Q: The target is myeloid differentiation factor 88 from scallops (Pectinidae), with this sequence: MDENEEIETLIKSMEDVKLKSLNNGCRRKIGMLLDPEGSLIPDSDMFNDWGGYAELLNFSQPEIENLKRHKSPTQEMLHLWTTRKYPEPTVGNLIRFLYQLERVDVITDCRNMIERDVKKWKENEKSIEDMYNDPTFRDPNLNATSNPPSRKTPESVPEVEREHEMYYDCFVIYNPDAPDQLDFVKEMSGILEGPEYNLRLFIPWRDYLVGTAMHSVSAAIIEKKCRRCAVILSKSFNNSPAADFQLKFAHALSPGARQKRVIPIVIEKMEVPNILNFVAPAPFYNVGIRHWQWPRVAATIKSELLPDPETWLPEYDAWNIKLDTADITKRELWGVTLATQIYPEEKPVEVPDVDAQRKKHKNKKSGK

The starting design is a 72-residue minibinder: MERLKKKLEVALKIIEEALEAFGEGNEVYIDLSVMPDLDDPNDYVVDLNILFNDGIQVWARFKGDTIYFEVN

Structure prediction before any mutation:
């Protein structure tokens, strides 16, 4: 069996495995191998590095230029890819595109890590599915204290059918043993679950079934029952292993910038955990403006997640493109301003064409 | 210290642009925080959070050589 047949077999075995199954160590190793500048592929304008890979993924030239500004262009590229529909973000496609770039060395070097991560993810996914379907995990407080939110669900595939009928609006990640954390969550519950906002929160201290395995139940609820997570940040947050697990798990489900499942609520000035560096926090430490913040947080919790990748086809409406355009517009403003003021050797970030095909951005605001 | 000064200069520019774009007729809260970078003892994290009472947020975080920027 030659090397080409072995790689094709590996690709087929992983065609249905989601890219998100790969852990940070594997992604970092792929990055170390693809981040260095590569060589031209014979008879091609494409390099066999992260830039060539991004071209295979249909990243635009301005998006590729923006990847350069990250510590690892490869890791950021893989991160963004997990939220796209085409090409489908699978481990099989990851290997297929590495093969197309003539980077069999990367496939060989990372194979053991890839296979280990995939096996572990499949075992964990099965365990969570079994736990979700087991009636003994029903929390009496979940059934007694909350009505499932009414949700407009897309047509369910059988494997996720039950999740669409029993949703909470937001899981609250906090340290219940810290008085500042507990006091804030009591205030949050009183306001957001009250008549003005009528949200359904899952609050672990309040809603856990006594005697259950807290990590397993929390993971299932975060993944399958809640559309958002709010993490309550103060210096005392770090003293809770359960909250730390919940935050890392919620982050792993939506690592991309486009699906912002986690809402950081900062109740004390502090440096936020590194995994939240790309998410704008709500500054609740200024009590004088909390009345501005509650409506904003409620609206964020109610807002739809980014649409299914299927709706990202080029013919879909301007609001999907506007979200991407807003991110690109932020990078353009950042790139032009910062390149001219902080990094004079850096080229400005080019604006993607996508805006030219849609309605003008809000001219009245920018025209002032 | 030169790195911090540059971060603060960009932060002030963002404030100016945000006030011009969104400030008329609104109340504003501006929080500019400087903290030691836990990942680099010779550098600082600058966190800028601009909130208007109509719900608009302009946020930037300067950490290392990366600037995270978001308008919500």
């Amino acid at each position: 069996m030659d090397e080409n047949e072995e790689i094709e077999t590996l690709i087929k075995s992983m065609e249905d495995v989601k890219l998100k199954s790969l852990n940070n160590g594997c992604r970092r190793k792929i990055g170390m191998l693809l981040d260095p500048e590569g060589s031209l592929i014979p008879d091609s304008d494409m390099f066999n590095d992260w830039g060539g890979y991004a071209e295979l993924l249909n990243f635009s030239q301005p998006e590729i230029e923006n990847l350069k500004r990250h510590k690892s262009p490869t890791q950021e590229m893989l991160h963004l890819w997990t939220t796209r529909k085409y090409p489908e973000p699978t481990v099989g496609n990851l290997i297929r595109f590495l093969y197309q770039l003539e980077r069999v060395d990367v496939i060989t070097d990372c194979r053991n890590m890839i296979e280990r991560d995939v096996k572990k993810w499949k075992e964990n996914e099965k365990s969570i599915e079994d736990m979700y379907n087991d009636p003994t995990f029903r929390d009496p407080n979940l059934n007694a204290t909350s009505n499932p939110p009414s949700r407009k669900t897309p047509e369910s595939v059988p494997e996720v059918e039950r999740e669409h009928e029993m949703y909470y609006d937001c899981f609250v990640i906090y340290n219940p043993d810290a008085p500042d954390q507990l006091d804030f969550v009591k205030e949050m519950s009183g306001i957001l679950e009250g008549p003005e906002y009528n949200l359904r929160l899952f609050i672990p201290w309040r809603d856990y079934l006594v005697g259950t395995a807290m990590h397993s139940v929390s993971a299932a609820i975060i993944e399958k029952k809640c559309r958002r997570c709010a993490v309550i940040l103060s210096k005392s947050f770090n003293n809770s292993p359960a909250a730390d697990f919940q935050l890392k798990f919620a982050h792993a489900l939506s690592p991309g910038a486009r699906q912002k499942r986690v809402i950081p609520i900062v109740i004390e000035k502090m440096e936020v955990p590194n995994i939240l560096n790309f998410v704008a926090p709500a500054p609740f430490y200024n009590v004088g403006i909390r009345h501005w913040q509650w409506p904003r947080v409620a609206a964020t919790i109610k807002s739809e997640l980014l649409p299914d990748p299927e709706t990202w086809l080029p013919e879909y409406d301007a609001w999907n493109i506007k979200l991407d355009t807003a991110d690109i517009t932020k990078r353009e403003l950042w790139g032009v301003t910062l390149a001219t003021q902080i990094y004079p050797e850096e080229k400005p970030v080019e604006v993607p064409d996508v805006d030219a095909q849609r309605k003008k951005h809000k001219n009245k605001k920018s025209g002032k | 210290m030169e790195r911090l000064k540059k971060k603060l200069e960009v932060a002030l520019k963002i404030i100016e642009e945000a006030l011009e774009a969104f400030g008329e007729g609104n109340e504003v809260y501006i929080d500019l925080s400087v903290m030691p970078d836990l990942d680099d003892p010779n550098d600082y994290v600058v966190d800028l959070n601009i909130l208007f009472n109509d719900g608009i947020q302009v946020w930037a975080r300067f950490k290392g050589d990366t600037i995270y920027f978001e308008v919500n």

A: Every structure and binding effect discussed here is predicted by computer rather than measured in a laboratory.

Q: In the binder's first strand, Asp31 makes a salt bridge with target Lys269, and both hydrogen-bonds to and rests against target Tyr285. What does Asp31→Phe do?

A: It is predicted to impair binding, and the mutant has no reliable placement on the target. A phenyl ring can supply neither the charge nor the hydrogen bond, which probably explains the loss.

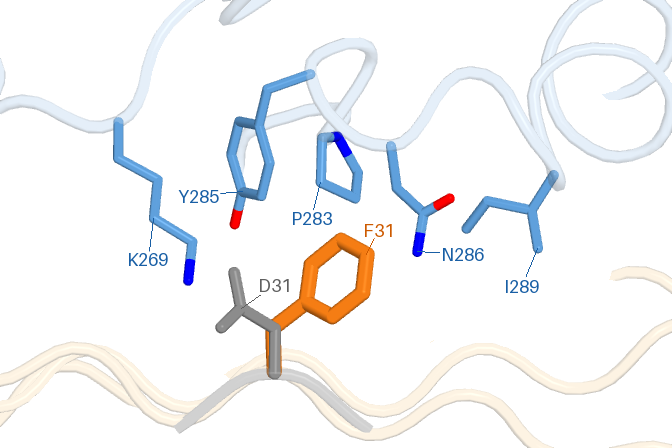
Asp31→Phe near target Lys269 and Tyr285, with the old side chain gray, the new one orange and target residues blue. In every panel, a dashed line is a polar contact in that particular model; the text follows the consensus of the predictions, so the two can differ.

Q: Glu17, in the binder's helix, has no consistent contact with the target. How does Glu17→Met fare?

A: It scores level with the starting design, which remains the working design. The pose shifts and methionine meets target Trp319, but this nonpolar contact brings no evident net gain.

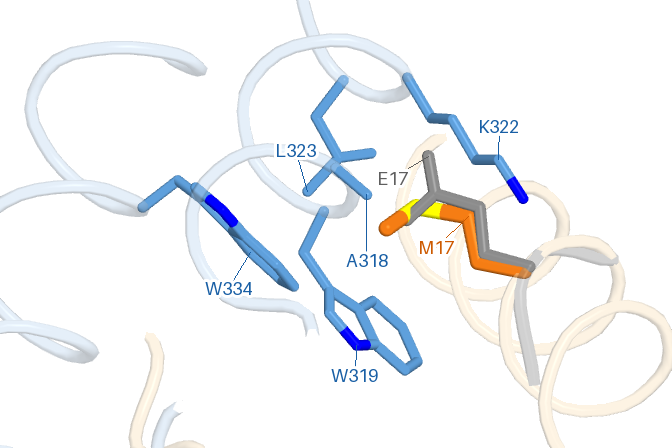
Glu17→Met near target Trp319 and Leu323.

Q: Binder Glu70, in the fourth strand, pairs with target Lys260, hydrogen-bonds to the backbone of target Ala280 and packs against that residue. What about Glu70→Leu?

A: The prediction is essentially unchanged, and Glu70 stays. Leucine keeps only the Ala280 packing. In the shifted pose, however, binder Arg61 gains hydrogen bonds to target Asn277 and the Val272 backbone, perhaps offsetting the losses.

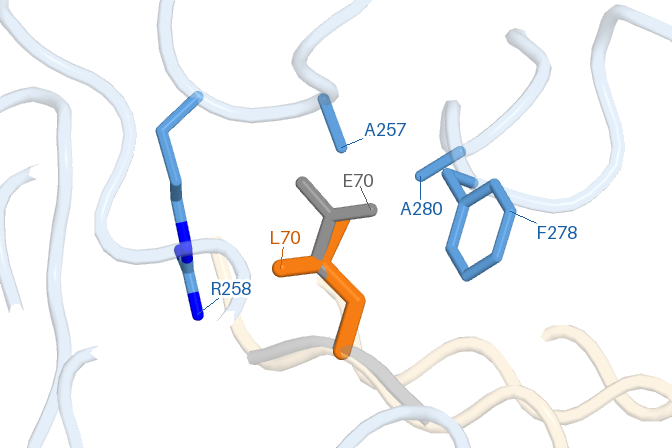
Glu70→Leu near target Phe278 and Ala280.

Q: Glu27, in a binder loop, lies against target Trp292. What follows from Glu27→Ile?

A: The mutant comes out behind in the prediction, with its position on the target uncertain. Isoleucine might seem a natural partner for tryptophan, but its branched shape may suit this loop less well than flexible, polar glutamate.

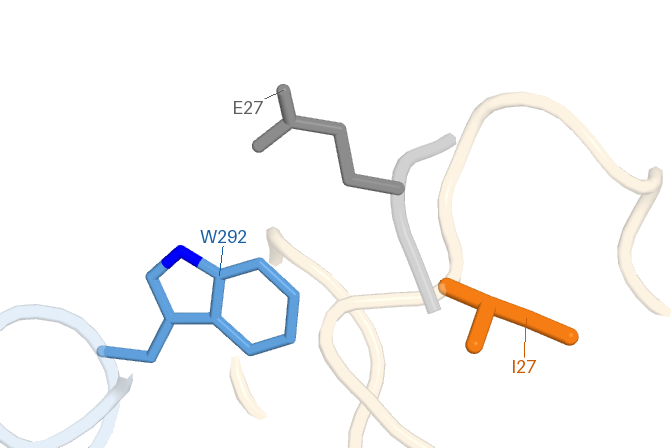
Glu27→Ile beside target Trp292.

Q: Val10, in the binder's helix, touches target Ile342. And Val10→Leu?

A: The modelled interface deteriorates, and no dependable pose emerges. Both side chains are hydrophobic, so the likely difficulty is leucine's extra length or different branching.

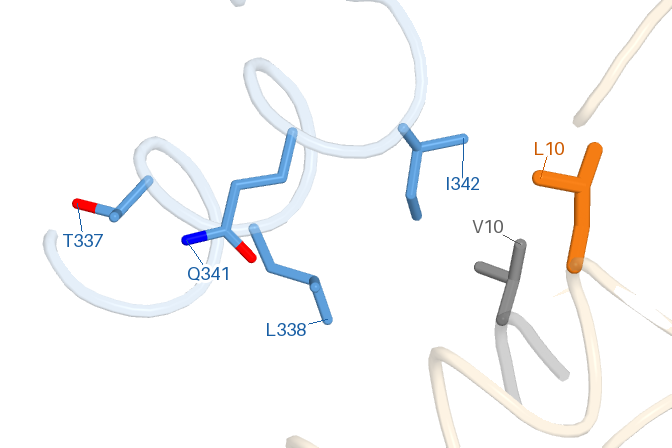
Val10→Leu near target Leu338 and Ile342.

Q: Lys63, in the binder's third strand, forms a salt bridge with target Glu271. What does Lys63→Arg change?

A: The two score about the same, so lysine is kept. Arginine preserves the bridge and adds hydrogen bonding and packing with target Asn277, while binder Asp31 stops packing against target Tyr285. Either positive side chain seems to serve.

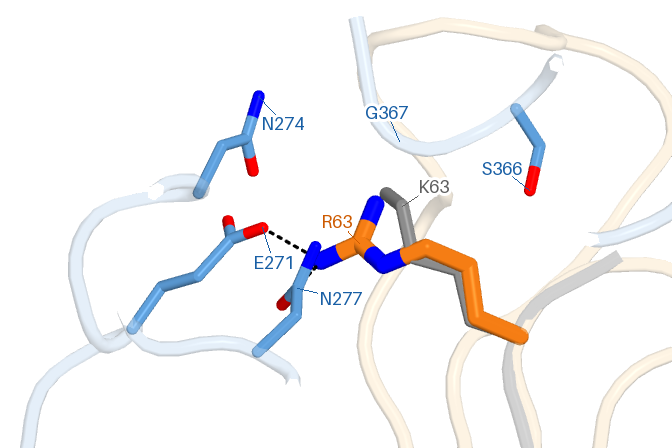
Lys63→Arg near target Glu271 and Asn277.

Q: In the same strand, Arg61 only brushes target Val272, Leu276, Asn277 and Pro281. How does Arg61→Met do?

A: It scores below the working design and cannot be placed with confidence. Such light contacts do not explain much, though methionine lacks the hydrogen-bond donors that could engage this target loop.

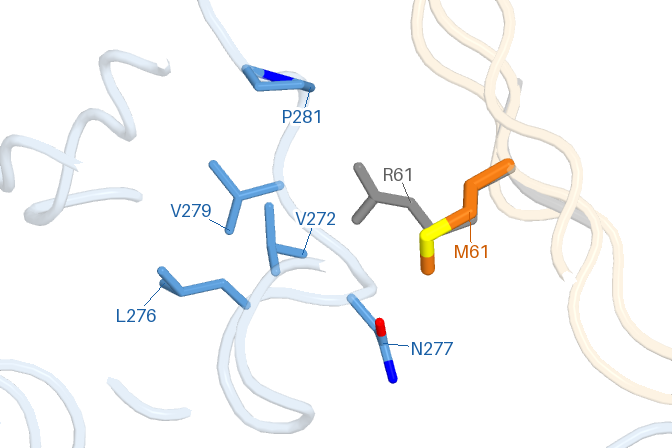
Arg61→Met near target Val272, Leu276 and Asn277.

Q: Ile67, in the binder's fourth strand, sits against target Ile342. What happens with Ile67→Phe?

A: This edit is predicted to impair binding, leaving the pose unresolved. The contact is nonpolar, but a rigid aromatic ring may be too bulky for it.

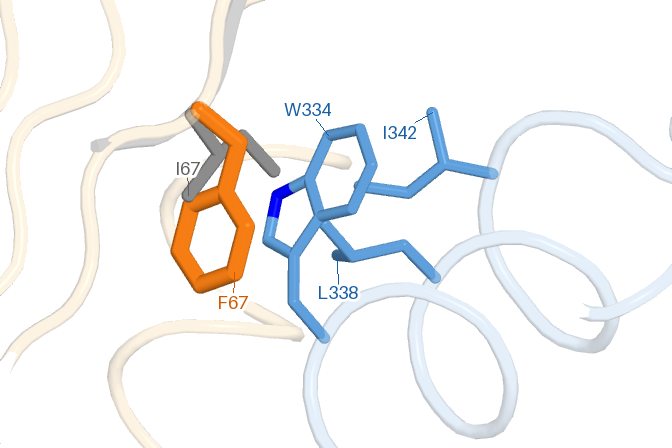
Ile67→Phe near target Leu338 and Ile342.

Q: Binder loop residue Leu38 packs against target Glu271 and hydrogen-bonds to it through its own backbone. What about Leu38→Gln?

A: The modelled interface improves, and this mutant becomes the working design. It adopts a different pose, keeping the Glu271 contacts and adding hydrogen bonds to target Asn274 and the Val272 backbone. An amide probably suits this polar patch better than a hydrocarbon does.

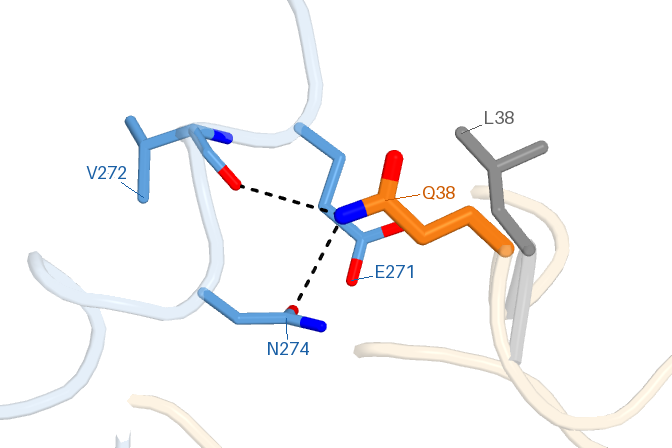
Leu38→Gln near target Glu271, Val272 and Asn274.

Q: Asn53, in another binder loop, rests on target Trp292. How does Asn53→Arg compare?

A: It comes out ahead in the prediction, so Arg53 joins Gln38 in the working design. The pose shifts, with arginine still on Trp292. Its long side chain and flat, positive end may complement the electron-rich ring, although no new type of contact appears.

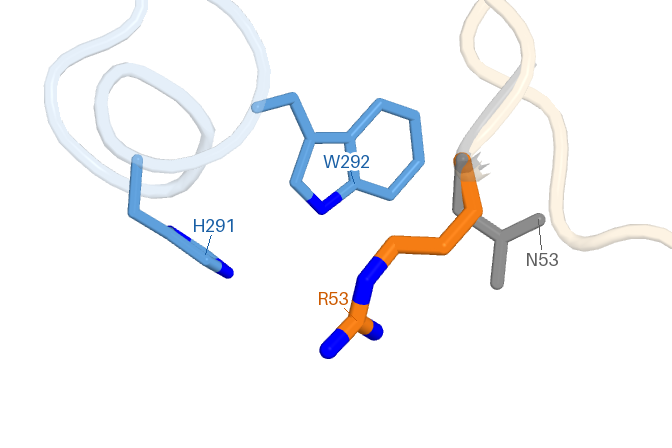
Asn53→Arg beside target His291 and Trp292.

Q: With binder Arg53 now against target Trp292, what does Arg53→Asp do?

A: The mutant scores far below the working design and has no trustworthy pose. Positive arginine leads neutral asparagine, and negative aspartate trails arginine heavily, consistent with a preference for reach and positive charge at this position.

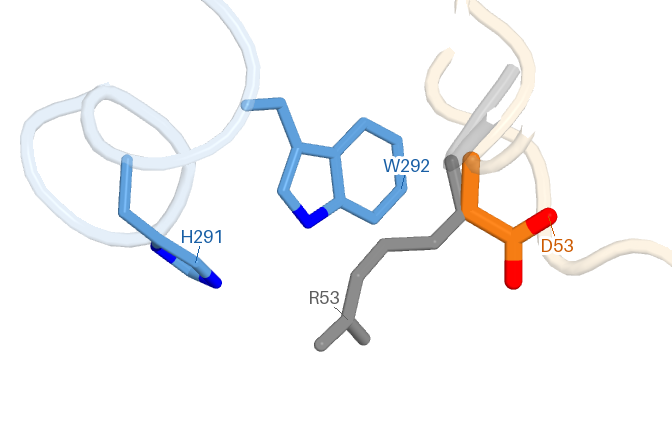
Arg53→Asp beside target His291 and Trp292.

Q: In the working design, binder Arg61 now hydrogen-bonds to the backbone of target Leu276 and Asn277. What comes of Arg61→Pro?

A: The modelled interface deteriorates. The pose shifts and proline makes no lasting contact; binder Tyr68 also stops packing on target Asn277, and binder Glu70 on target Ala280. Like methionine, proline cannot replace arginine's hydrogen bonds, and it may distort the strand as well.

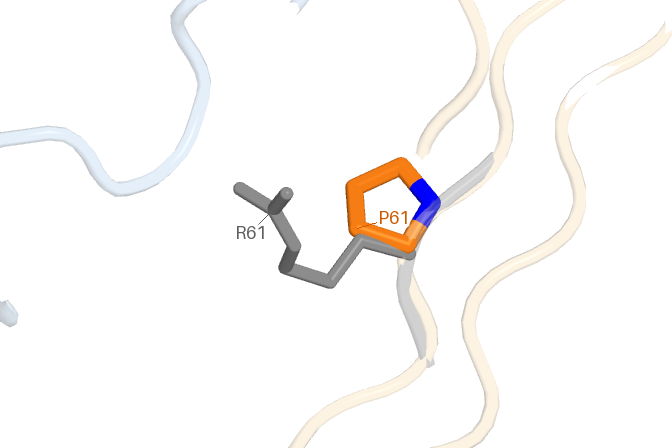
Arg61→Pro, with no target residue close enough to be drawn.

Q: Asp37, in a binder loop, lies close to target Glu271, which is also negative. What is the effect of Asp37→Ser?

A: It is predicted to improve binding greatly, and Ser37 enters the working design. In the shifted pose, serine only grazes Glu271, so the gain probably comes from removing repulsion.

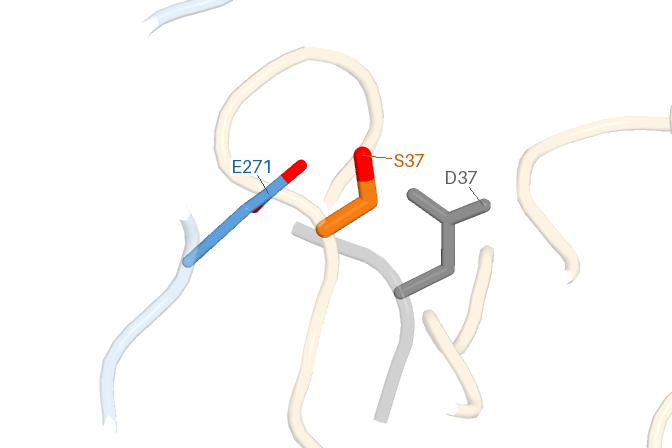
Asp37→Ser beside target Glu271.

Q: Lys13, in the binder's helix, makes only faint contact with target Asp324. And Lys13→Tyr?

A: This mutant comes out far behind in the prediction. Tyrosine just skims target Trp334, and the pose moves: binder Phe22 loses its packing on Trp334, and binder Gly55 its backbone hydrogen bond to target Arg296. The ring may unsettle the wider fit, and losing a positive charge near Asp324 could contribute.

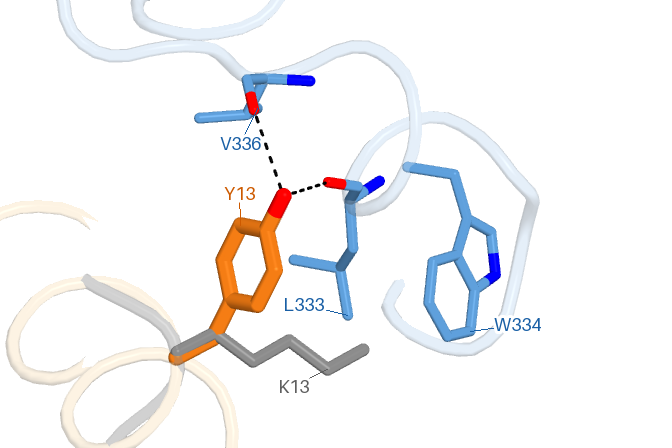
Lys13→Tyr near target Leu333, Trp334 and Val336.

Q: Binder Ile67 still packs against target Ile342, and now shares a backbone hydrogen bond with target Thr340. How does Ile67→Val fare?

A: It scores on a par with the working design, which keeps isoleucine. Valine preserves the backbone bond and packs against target Leu323 and Thr340 instead. Taken with phenylalanine, this suggests that the position prefers compact, β-branched side chains, which also suit strands.

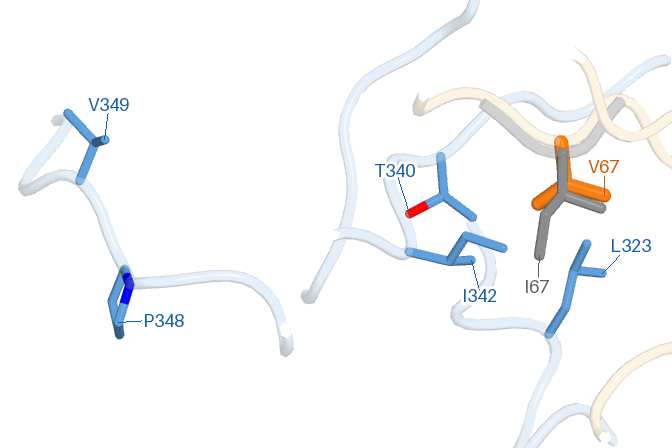
Ile67→Val near target Leu323, Thr340 and Ile342.

Q: Asn49, in the binder's second strand, lies against target Pro283. What does Asn49→Gly do?

A: The modelled interface deteriorates sharply. Glycine has no steady contact, and the pose shifts; a new hydrogen bond from binder Asn72 to target Arg296 does not compensate. Removing the side chain probably leaves a gap and loosens the strand.

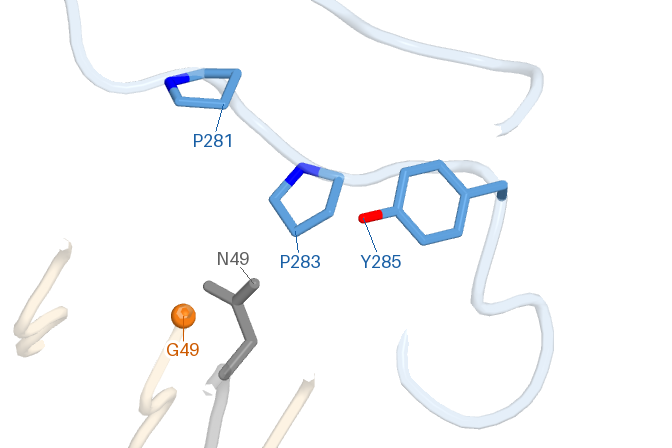
Asn49→Gly near target Pro281, Pro283 and Tyr285.

Q: Phe69, in the binder's fourth strand, packs against target Ile328 and pairs backbone to backbone with target Leu338. What about Phe69→Tyr?

A: It scores below the working design. Tyrosine loses both contacts and only lightly touches target Ile321. Its hydroxyl may fit poorly among these nonpolar residues, pulling the strand from its partner.

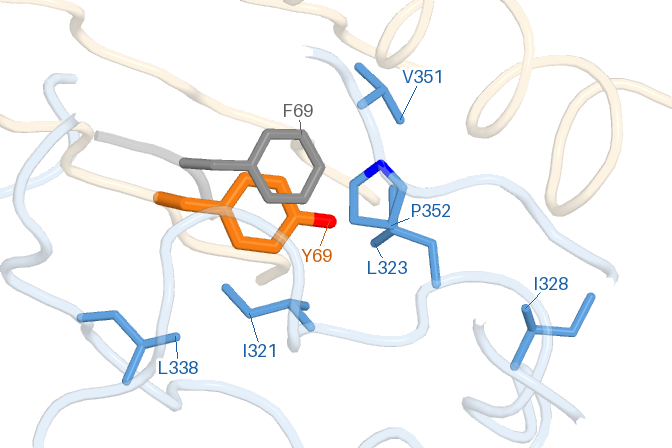
Phe69→Tyr near target Ile321, Ile328 and Leu338.

Q: Which design is best overall?

A: The one carrying Leu38→Gln, Asn53→Arg and Asp37→Ser. It scores far above the starting design, and its interface is predicted with confidence.

Its sequence is: MERLKKKLEVALKIIEEALEAFGEGNEVYIDLSVMPSQDDPNDYVVDLNILFRDGIQVWARFKGDTIYFEVN

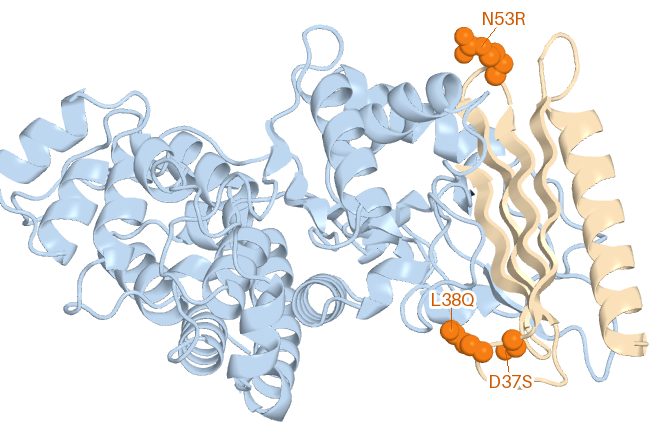
The final complex, with the target pale blue, the binder pale orange and the side chains that differ from the start as orange spheres.

Q: What does this target want from a binder?

A: Around target Glu271, the predictions favor polar partners without charge repulsion: neutral serine at binder position 37, a hydrogen-bonding amide at 38, and lysine or arginine at 63. Nearby, they favor arginine at 61, reaching the backbone of target Leu276 and Asn277, and aspartate at 31 for target Lys269 and Tyr285.

At target Trp292, they favor binder Arg53 and Glu27, while target Pro283 appears to need a side chain at 49. Binder Tyr29, Leu51 and Trp59 add packing across this face, though none is tested by an edit.

The binder's fourth strand pairs with the target's backbone from Gly335 to Thr340. There the predictions favor isoleucine or valine at 67 and phenylalanine at 69, with valine at 10 in the helix. They disfavor extra bulk at 10 and 67, tyrosine at 13 and 69, aspartate at 37 and 53, and proline at 61 or glycine at 49. None of the polar-to-hydrophobic edits tried improves predicted binding; the gains come from better-matched charge and hydrogen bonding in the binder's loops.